# Design review: a minibinder for FliS

A helical phenylalanine, contacted by two binder helices at once, marks this site on the flagellar export chaperone FliS from a Chloroflexota bacterium. Every structure and outcome here is a model's prediction, not an experimental result.

Target sequence: MAPVPYYAYARAQATTSSQAELAVLLYRGAVRFAAKARIQLSSRDLEGTHKSLLRAQEVLVELMIGFKPGSDQFSQDLFGLHNYIYERLYEANIRKDVAPLDEALRHLRELLETWESISLPPSARPAAASVVSIDRHC

Starting binder, 63 residues: MSEVSKFLLSAKANPKLFKKFLEFLESKGDHTEEEVEEFAKENGMDEEIALMLFKLYKRLRGR

That phenylalanine, target Phe74, meets Glu3, Val4 and Phe7 of binder helix 1 and Met52 and Leu56 of binder helix 4. Binder helix 2 lies against target Ile118. Each trial mutates the incumbent, the best binder so far.

Trial 1. Effect of Arg59→Glu + Arg61→Met on predicted target engagement: comparable to the incumbent, which stays. In helix 4, Arg59 hydrogen-bonds to the backbone of target Lys68, while Glu59 only grazes that loop. Met61 keeps the contact with target Gln19 and adds a backbone hydrogen bond. Contacts also shift elsewhere, so gains and losses may cancel.

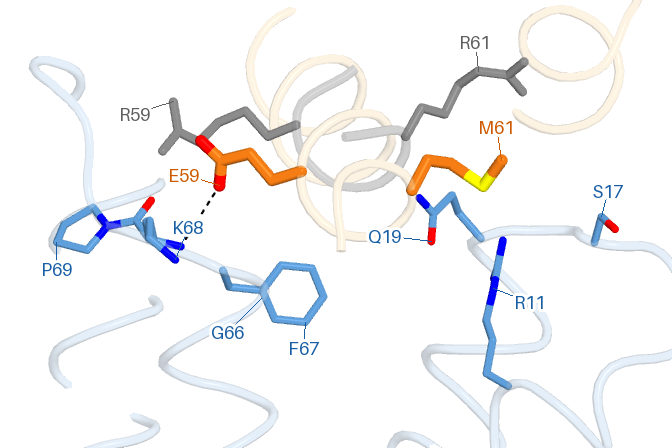
Arg59→Glu + Arg61→Met near target Gln19, Gly66 and Lys68, with old side chains gray, new ones orange and target residues blue. Throughout, dashed lines are the polar contacts of just the one model drawn; the text counts only contacts that most of the models share.

Trial 2. If Lys12→His is introduced, the predicted verdict for binding is impairment. Lys12, in helix 1, forms a salt bridge with target Glu110, and the variant cannot be placed reliably. Histidine is shorter and mostly neutral, so it probably cannot sustain that pairing.

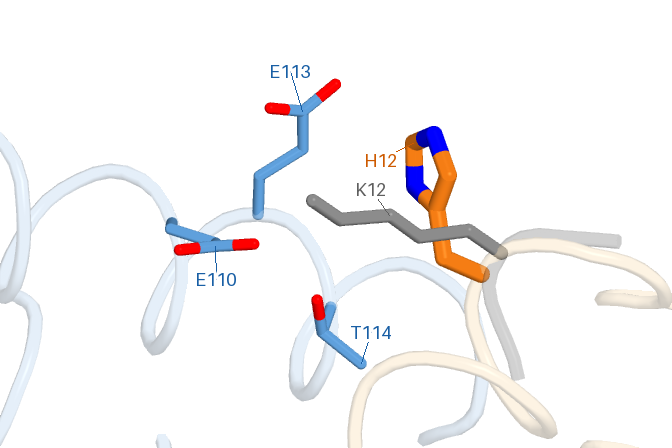
Lys12→His, overlaid on the earlier pose, beside target Glu110 and Thr114.

Trial 3. For the Arg59→Lys + Leu60→Val variant, binding is predicted to deteriorate. The original helix 4 residues engage target Lys68, Gln19 and Phe67, whereas the variant's placement is uncertain. Both replacements are shorter and may lack the reach, though their effects cannot be separated.

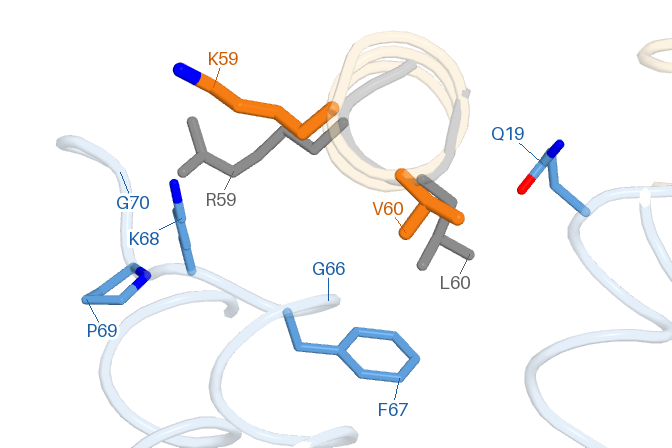
Arg59→Lys + Leu60→Val, overlaid on the earlier pose, with target Gln19, Phe67 and Lys68.

Trial 4. The effect of Met1→Ile on predicted engagement is negligible, and the incumbent stays. The terminal methionine has no stable contact, while isoleucine makes a backbone hydrogen bond to target Asp77. A bond at a chain end, which is often mobile, may be worth little.

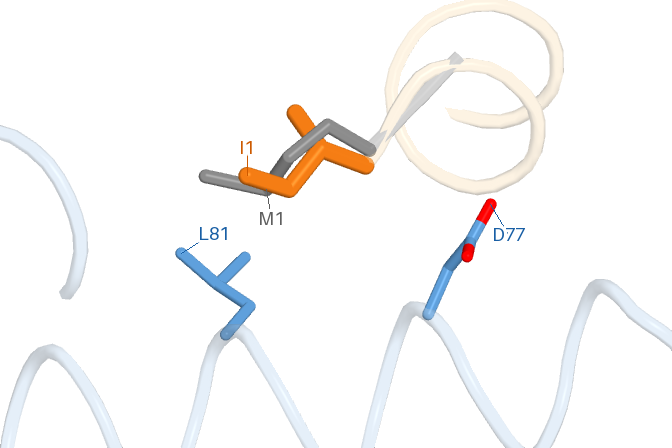
Met1→Ile near target Asp77 and Leu81.

Trial 5. If Met52→Leu is introduced, binding is expected to suffer. Met52, in helix 4, rests against target Phe74, and no dependable complex emerges with leucine. Flexible, unbranched methionine may fit the ring in a way that a branched side chain cannot.

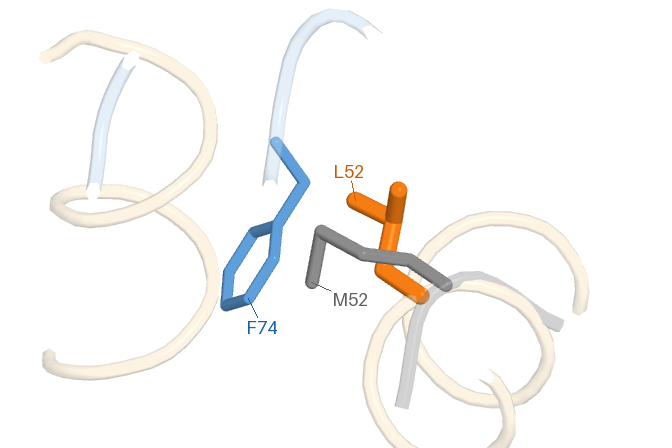
Met52→Leu beside target Phe74.

Trial 6. For the Leu53→Glu variant, modelled binding weakens. Leu53, in helix 4, only brushes target Trp115, yet the variant has no clear placement. The likely cost is a charge next to a hydrophobic surface, although disturbed binder folding is also possible.

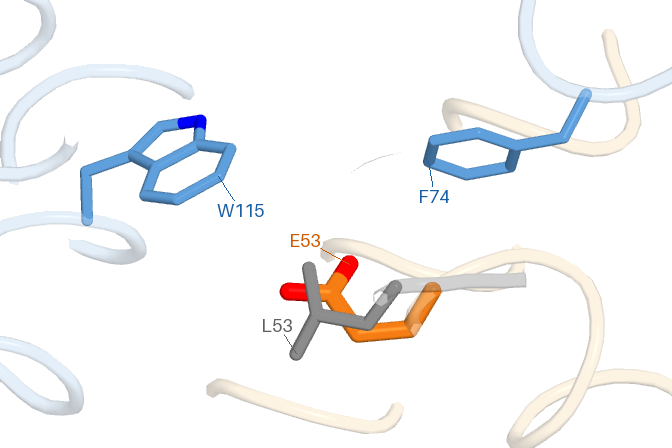
Leu53→Glu with target Phe74 and Trp115.

Trial 7. Effect of Val4→Ile on predicted engagement: reduced relative to the incumbent. Val4, in helix 1, nestles among target Phe74, Asp77 and Leu78. One extra methylene leaves the complex uncertain, which suggests a closely fitted space.

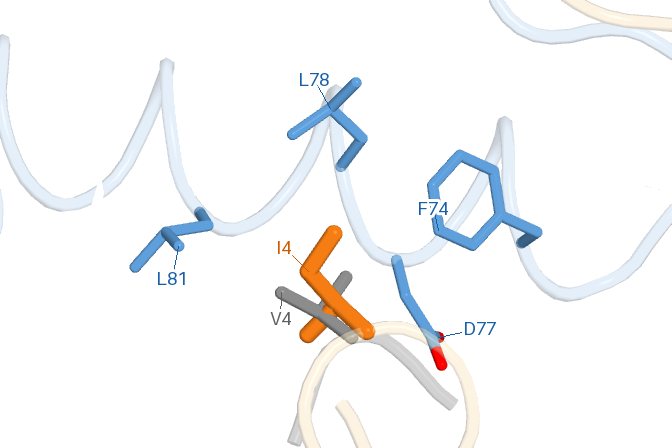
Val4→Ile among target Phe74, Asp77 and Leu78.

Trial 8. If Val4→Trp + Phe7→Leu is introduced, the computed verdict is weaker binding. Both original residues touch target Phe74, and Phe7 also reaches target Thr114, Trp115 and Ile118. The variant's contacts are unresolved. Tryptophan may crowd its site and leucine may underfill the other, and either could explain the loss.

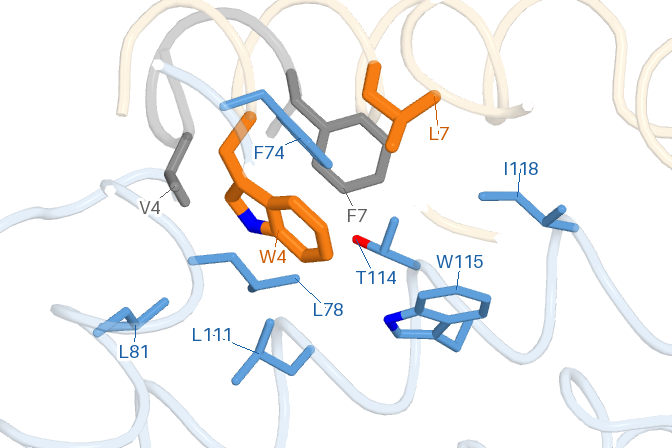
Val4→Trp + Phe7→Leu with target Phe74, Leu78, Trp115 and Ile118.

Trial 9. For the Val4→Lys variant, predicted binding deteriorates. Valine's fit against target Phe74 and Leu78 gives way to an uncertain arrangement. Lysine is charged and, like isoleucine and tryptophan, larger than valine, so the position seems to suit a small nonpolar group.

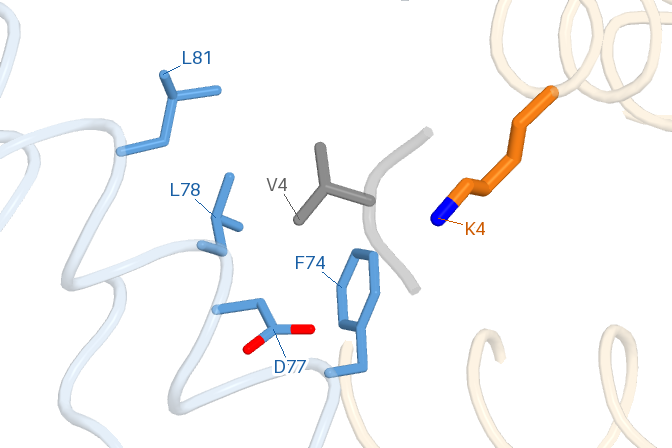
Val4→Lys, overlaid on the earlier pose, among target Phe74, Asp77 and Leu78.

Trial 10. The effect of Lys19→Leu + Arg61→Ser is reduced predicted engagement. Lys19, in helix 2, lies against target Ile118, and Arg61 against target Gln19. The variant cannot be positioned with confidence. Losing either long, positive side chain could be responsible.

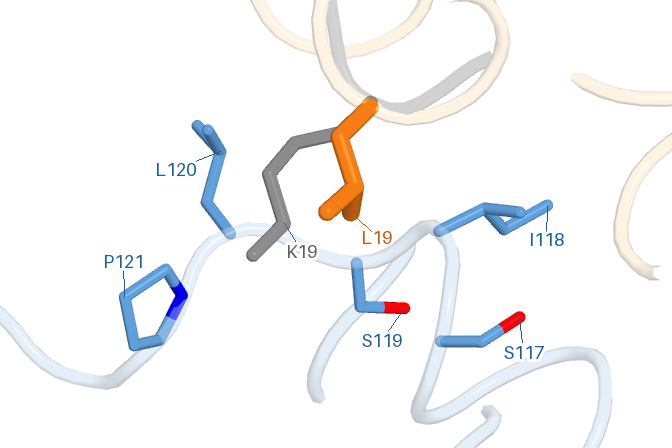
Lys19→Leu, overlaid on the earlier pose, near target Ser117, Ile118 and Leu120.

Trial 11. If Lys55→Arg is introduced, the predicted verdict for binding is improvement, and the variant becomes the incumbent. Neither side chain at this helix 4 position holds a lasting contact with the target, so the contacts do not explain the gain.

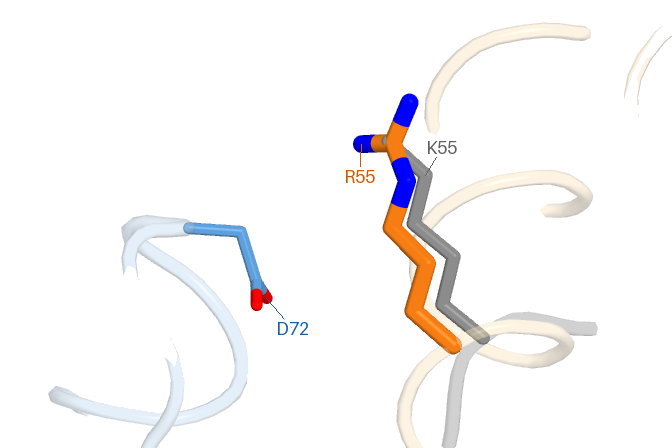
Lys55→Arg with target Asp72.

Trial 12. For the Tyr57→Lys + Arg63→Tyr variant, binding is expected to weaken. In the incumbent, Tyr57 of helix 4 touches target Gln19 and Ala20 and hydrogen-bonds to the latter's backbone, while terminal Arg63 sits near the like charge of target Arg11. No reliable complex is found for the variant. Losing Tyr57 may outweigh any relief from repulsion, but neither mutation is tested alone.

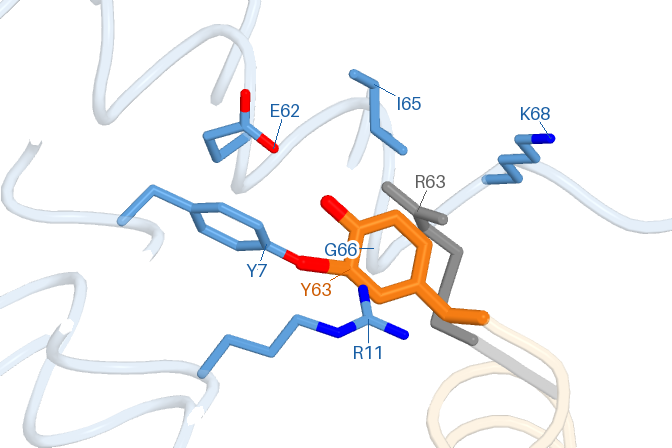
Arg63→Tyr near target Tyr7, Arg11 and Lys68.

Trial 13. Effect of Arg59→His on modelled engagement: reduced relative to the incumbent. Here Arg59 lies against target Gly70 and forms a salt bridge with target Asp72. The variant's placement is doubtful, plausibly because histidine gives up that charge pair without compensation in this background.

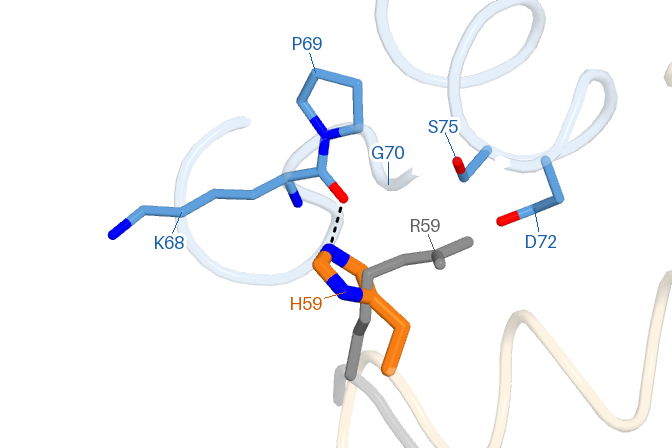
Arg59→His beside target Lys68, Gly70 and Asp72.

Trial 14. If Lys12→Asn + Arg63→Gln is introduced, predicted binding is severely impaired. The new contacts cannot be assigned, but neutral asparagine cannot keep the salt bridge to target Glu110, while glutamine should ease repulsion from target Arg11. Trial 2 makes position 12 the likelier cause, without proving it.

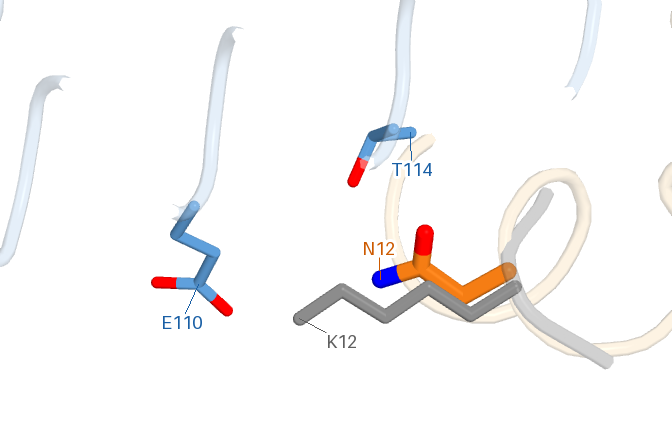
Lys12→Asn, overlaid on the earlier pose, with target Glu110 and Thr114.

Trial 15. For the Ser2→Tyr variant, predicted binding persists about unchanged, and the incumbent stays. Ser2, in the opening loop, skims target Asp77, and tyrosine makes a backbone hydrogen bond to it. The large ring appears to add little.

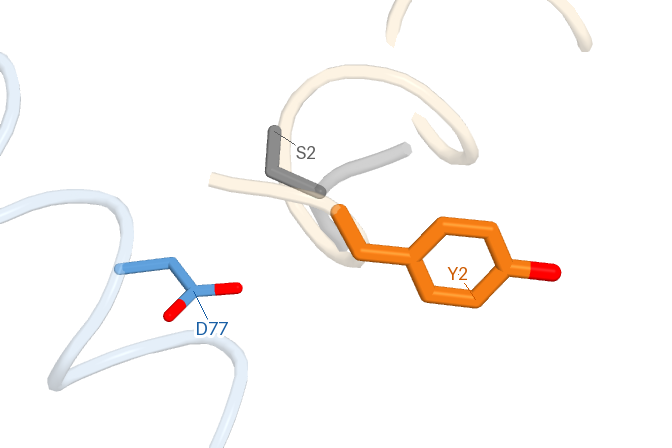
Ser2→Tyr beside target Asp77.

Trial 16. Effect of Ser2→Thr + Leu56→Phe on predicted engagement: greatly improved, and both mutations are carried forward. Thr2 settles against target Asp77, which serine only skims. Phe56 meets the same target residues as leucine (Phe67, Phe74 and Leu78) and may fill this hydrophobic patch more completely. Binder Lys12 loses some contact with target Glu110. The gain belongs to the pair, since neither mutation is isolated.

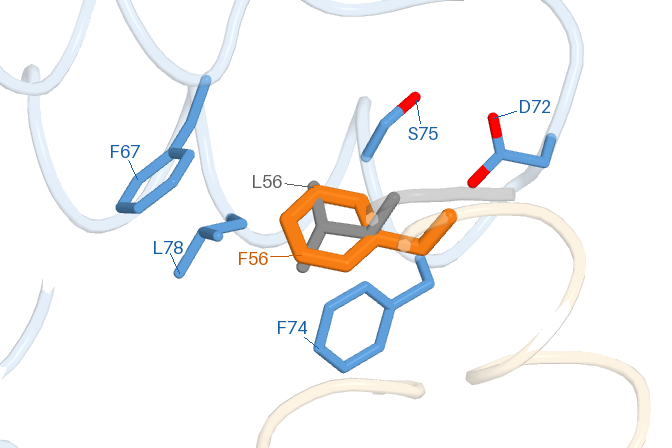
Leu56→Phe among target Phe67, Phe74 and Leu78.

Trial 17. If Lys19→Arg + Arg63→Gln is introduced, computed binding improves, giving a new incumbent. Arg19 keeps target Ile118, trades target Leu120 for Pro122, and hydrogen-bonds to the backbone of target Ser117. Position 63 goes from no lasting contact to a glancing one with target Lys68. Binder Lys12 regains its fit against target Glu110, while binder Phe56 loses target Phe67. The added hydrogen bond may help, but the credit cannot be divided.

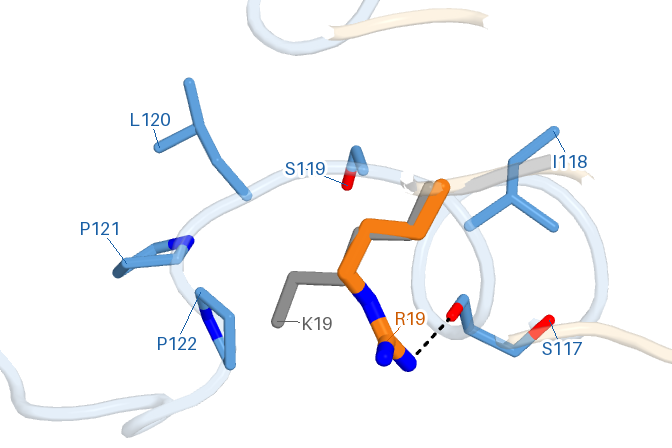
Lys19→Arg near target Ser117, Ile118 and Pro122.

Trial 18. For the Arg59→His variant of this incumbent, binding is predicted to improve, and the mutation is kept. Histidine gives up the salt bridge to target Asp72, retains the contact with target Gly70 and the hydrogen bond to the backbone of target Lys68, and adds one to the Gly70 backbone. The same mutation loses in trial 13, so the intervening changes may seat the binder where a shorter side chain can engage this loop.

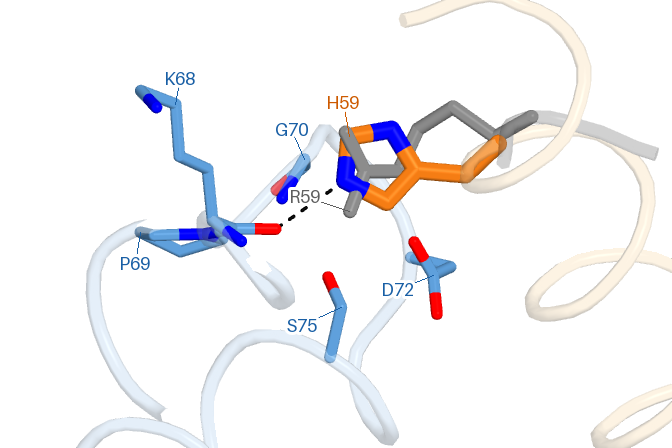
Arg59→His with target Lys68, Gly70 and Asp72.

The best design overall carries Ser2→Thr + Lys19→Arg + Lys55→Arg + Leu56→Phe + Arg59→His + Arg63→Gln. Its predicted binding is far better than that of the starting binder, and its interface is modelled with confidence.

Final sequence: MTEVSKFLLSAKANPKLFRKFLEFLESKGDHTEEEVEEFAKENGMDEEIALMLFRFYKHLRGQ

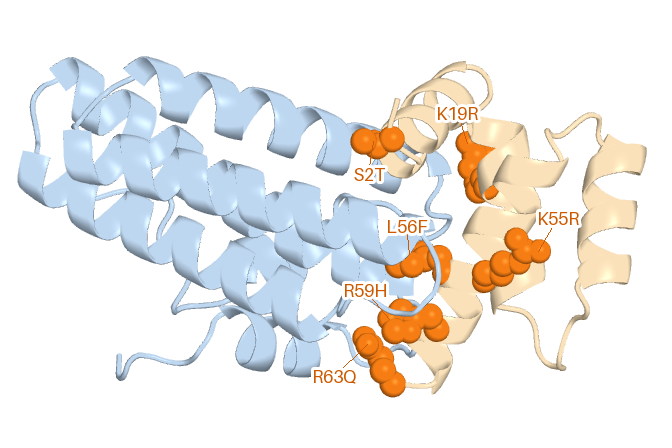
The final complex, with the target pale blue, the binder pale orange and the side chains that differ from the start as orange spheres.

The predictions favor a closely fitted hydrophobic core around target Phe74 and Leu78. On the binder, that means small Val4, aromatic Phe7, flexible Met52, nonpolar Leu53 and aromatic Phe56, the last supported only together with Thr2 against target Asp77. Binder Leu8, Phe18 and Leu22 extend the nonpolar surface toward target Leu111 and Ile118, though they are untested, and binder Leu60 covers target Gln19 and Phe67.

At the rim, the predictions favor a positive Lys12 opposite target Glu110 and a long, basic residue at binder position 19 against target Ile118, although the Arg19 hydrogen bond is absent from the final model. Binder Arg55 helps for no evident reason, and binder His59 suits the backbone of the target's Lys68–Gly70 loop only in the later background. The changes to avoid on the binder are extra bulk or charge at position 4, branching at 52, an acid at 53 and loss of the charge at 12.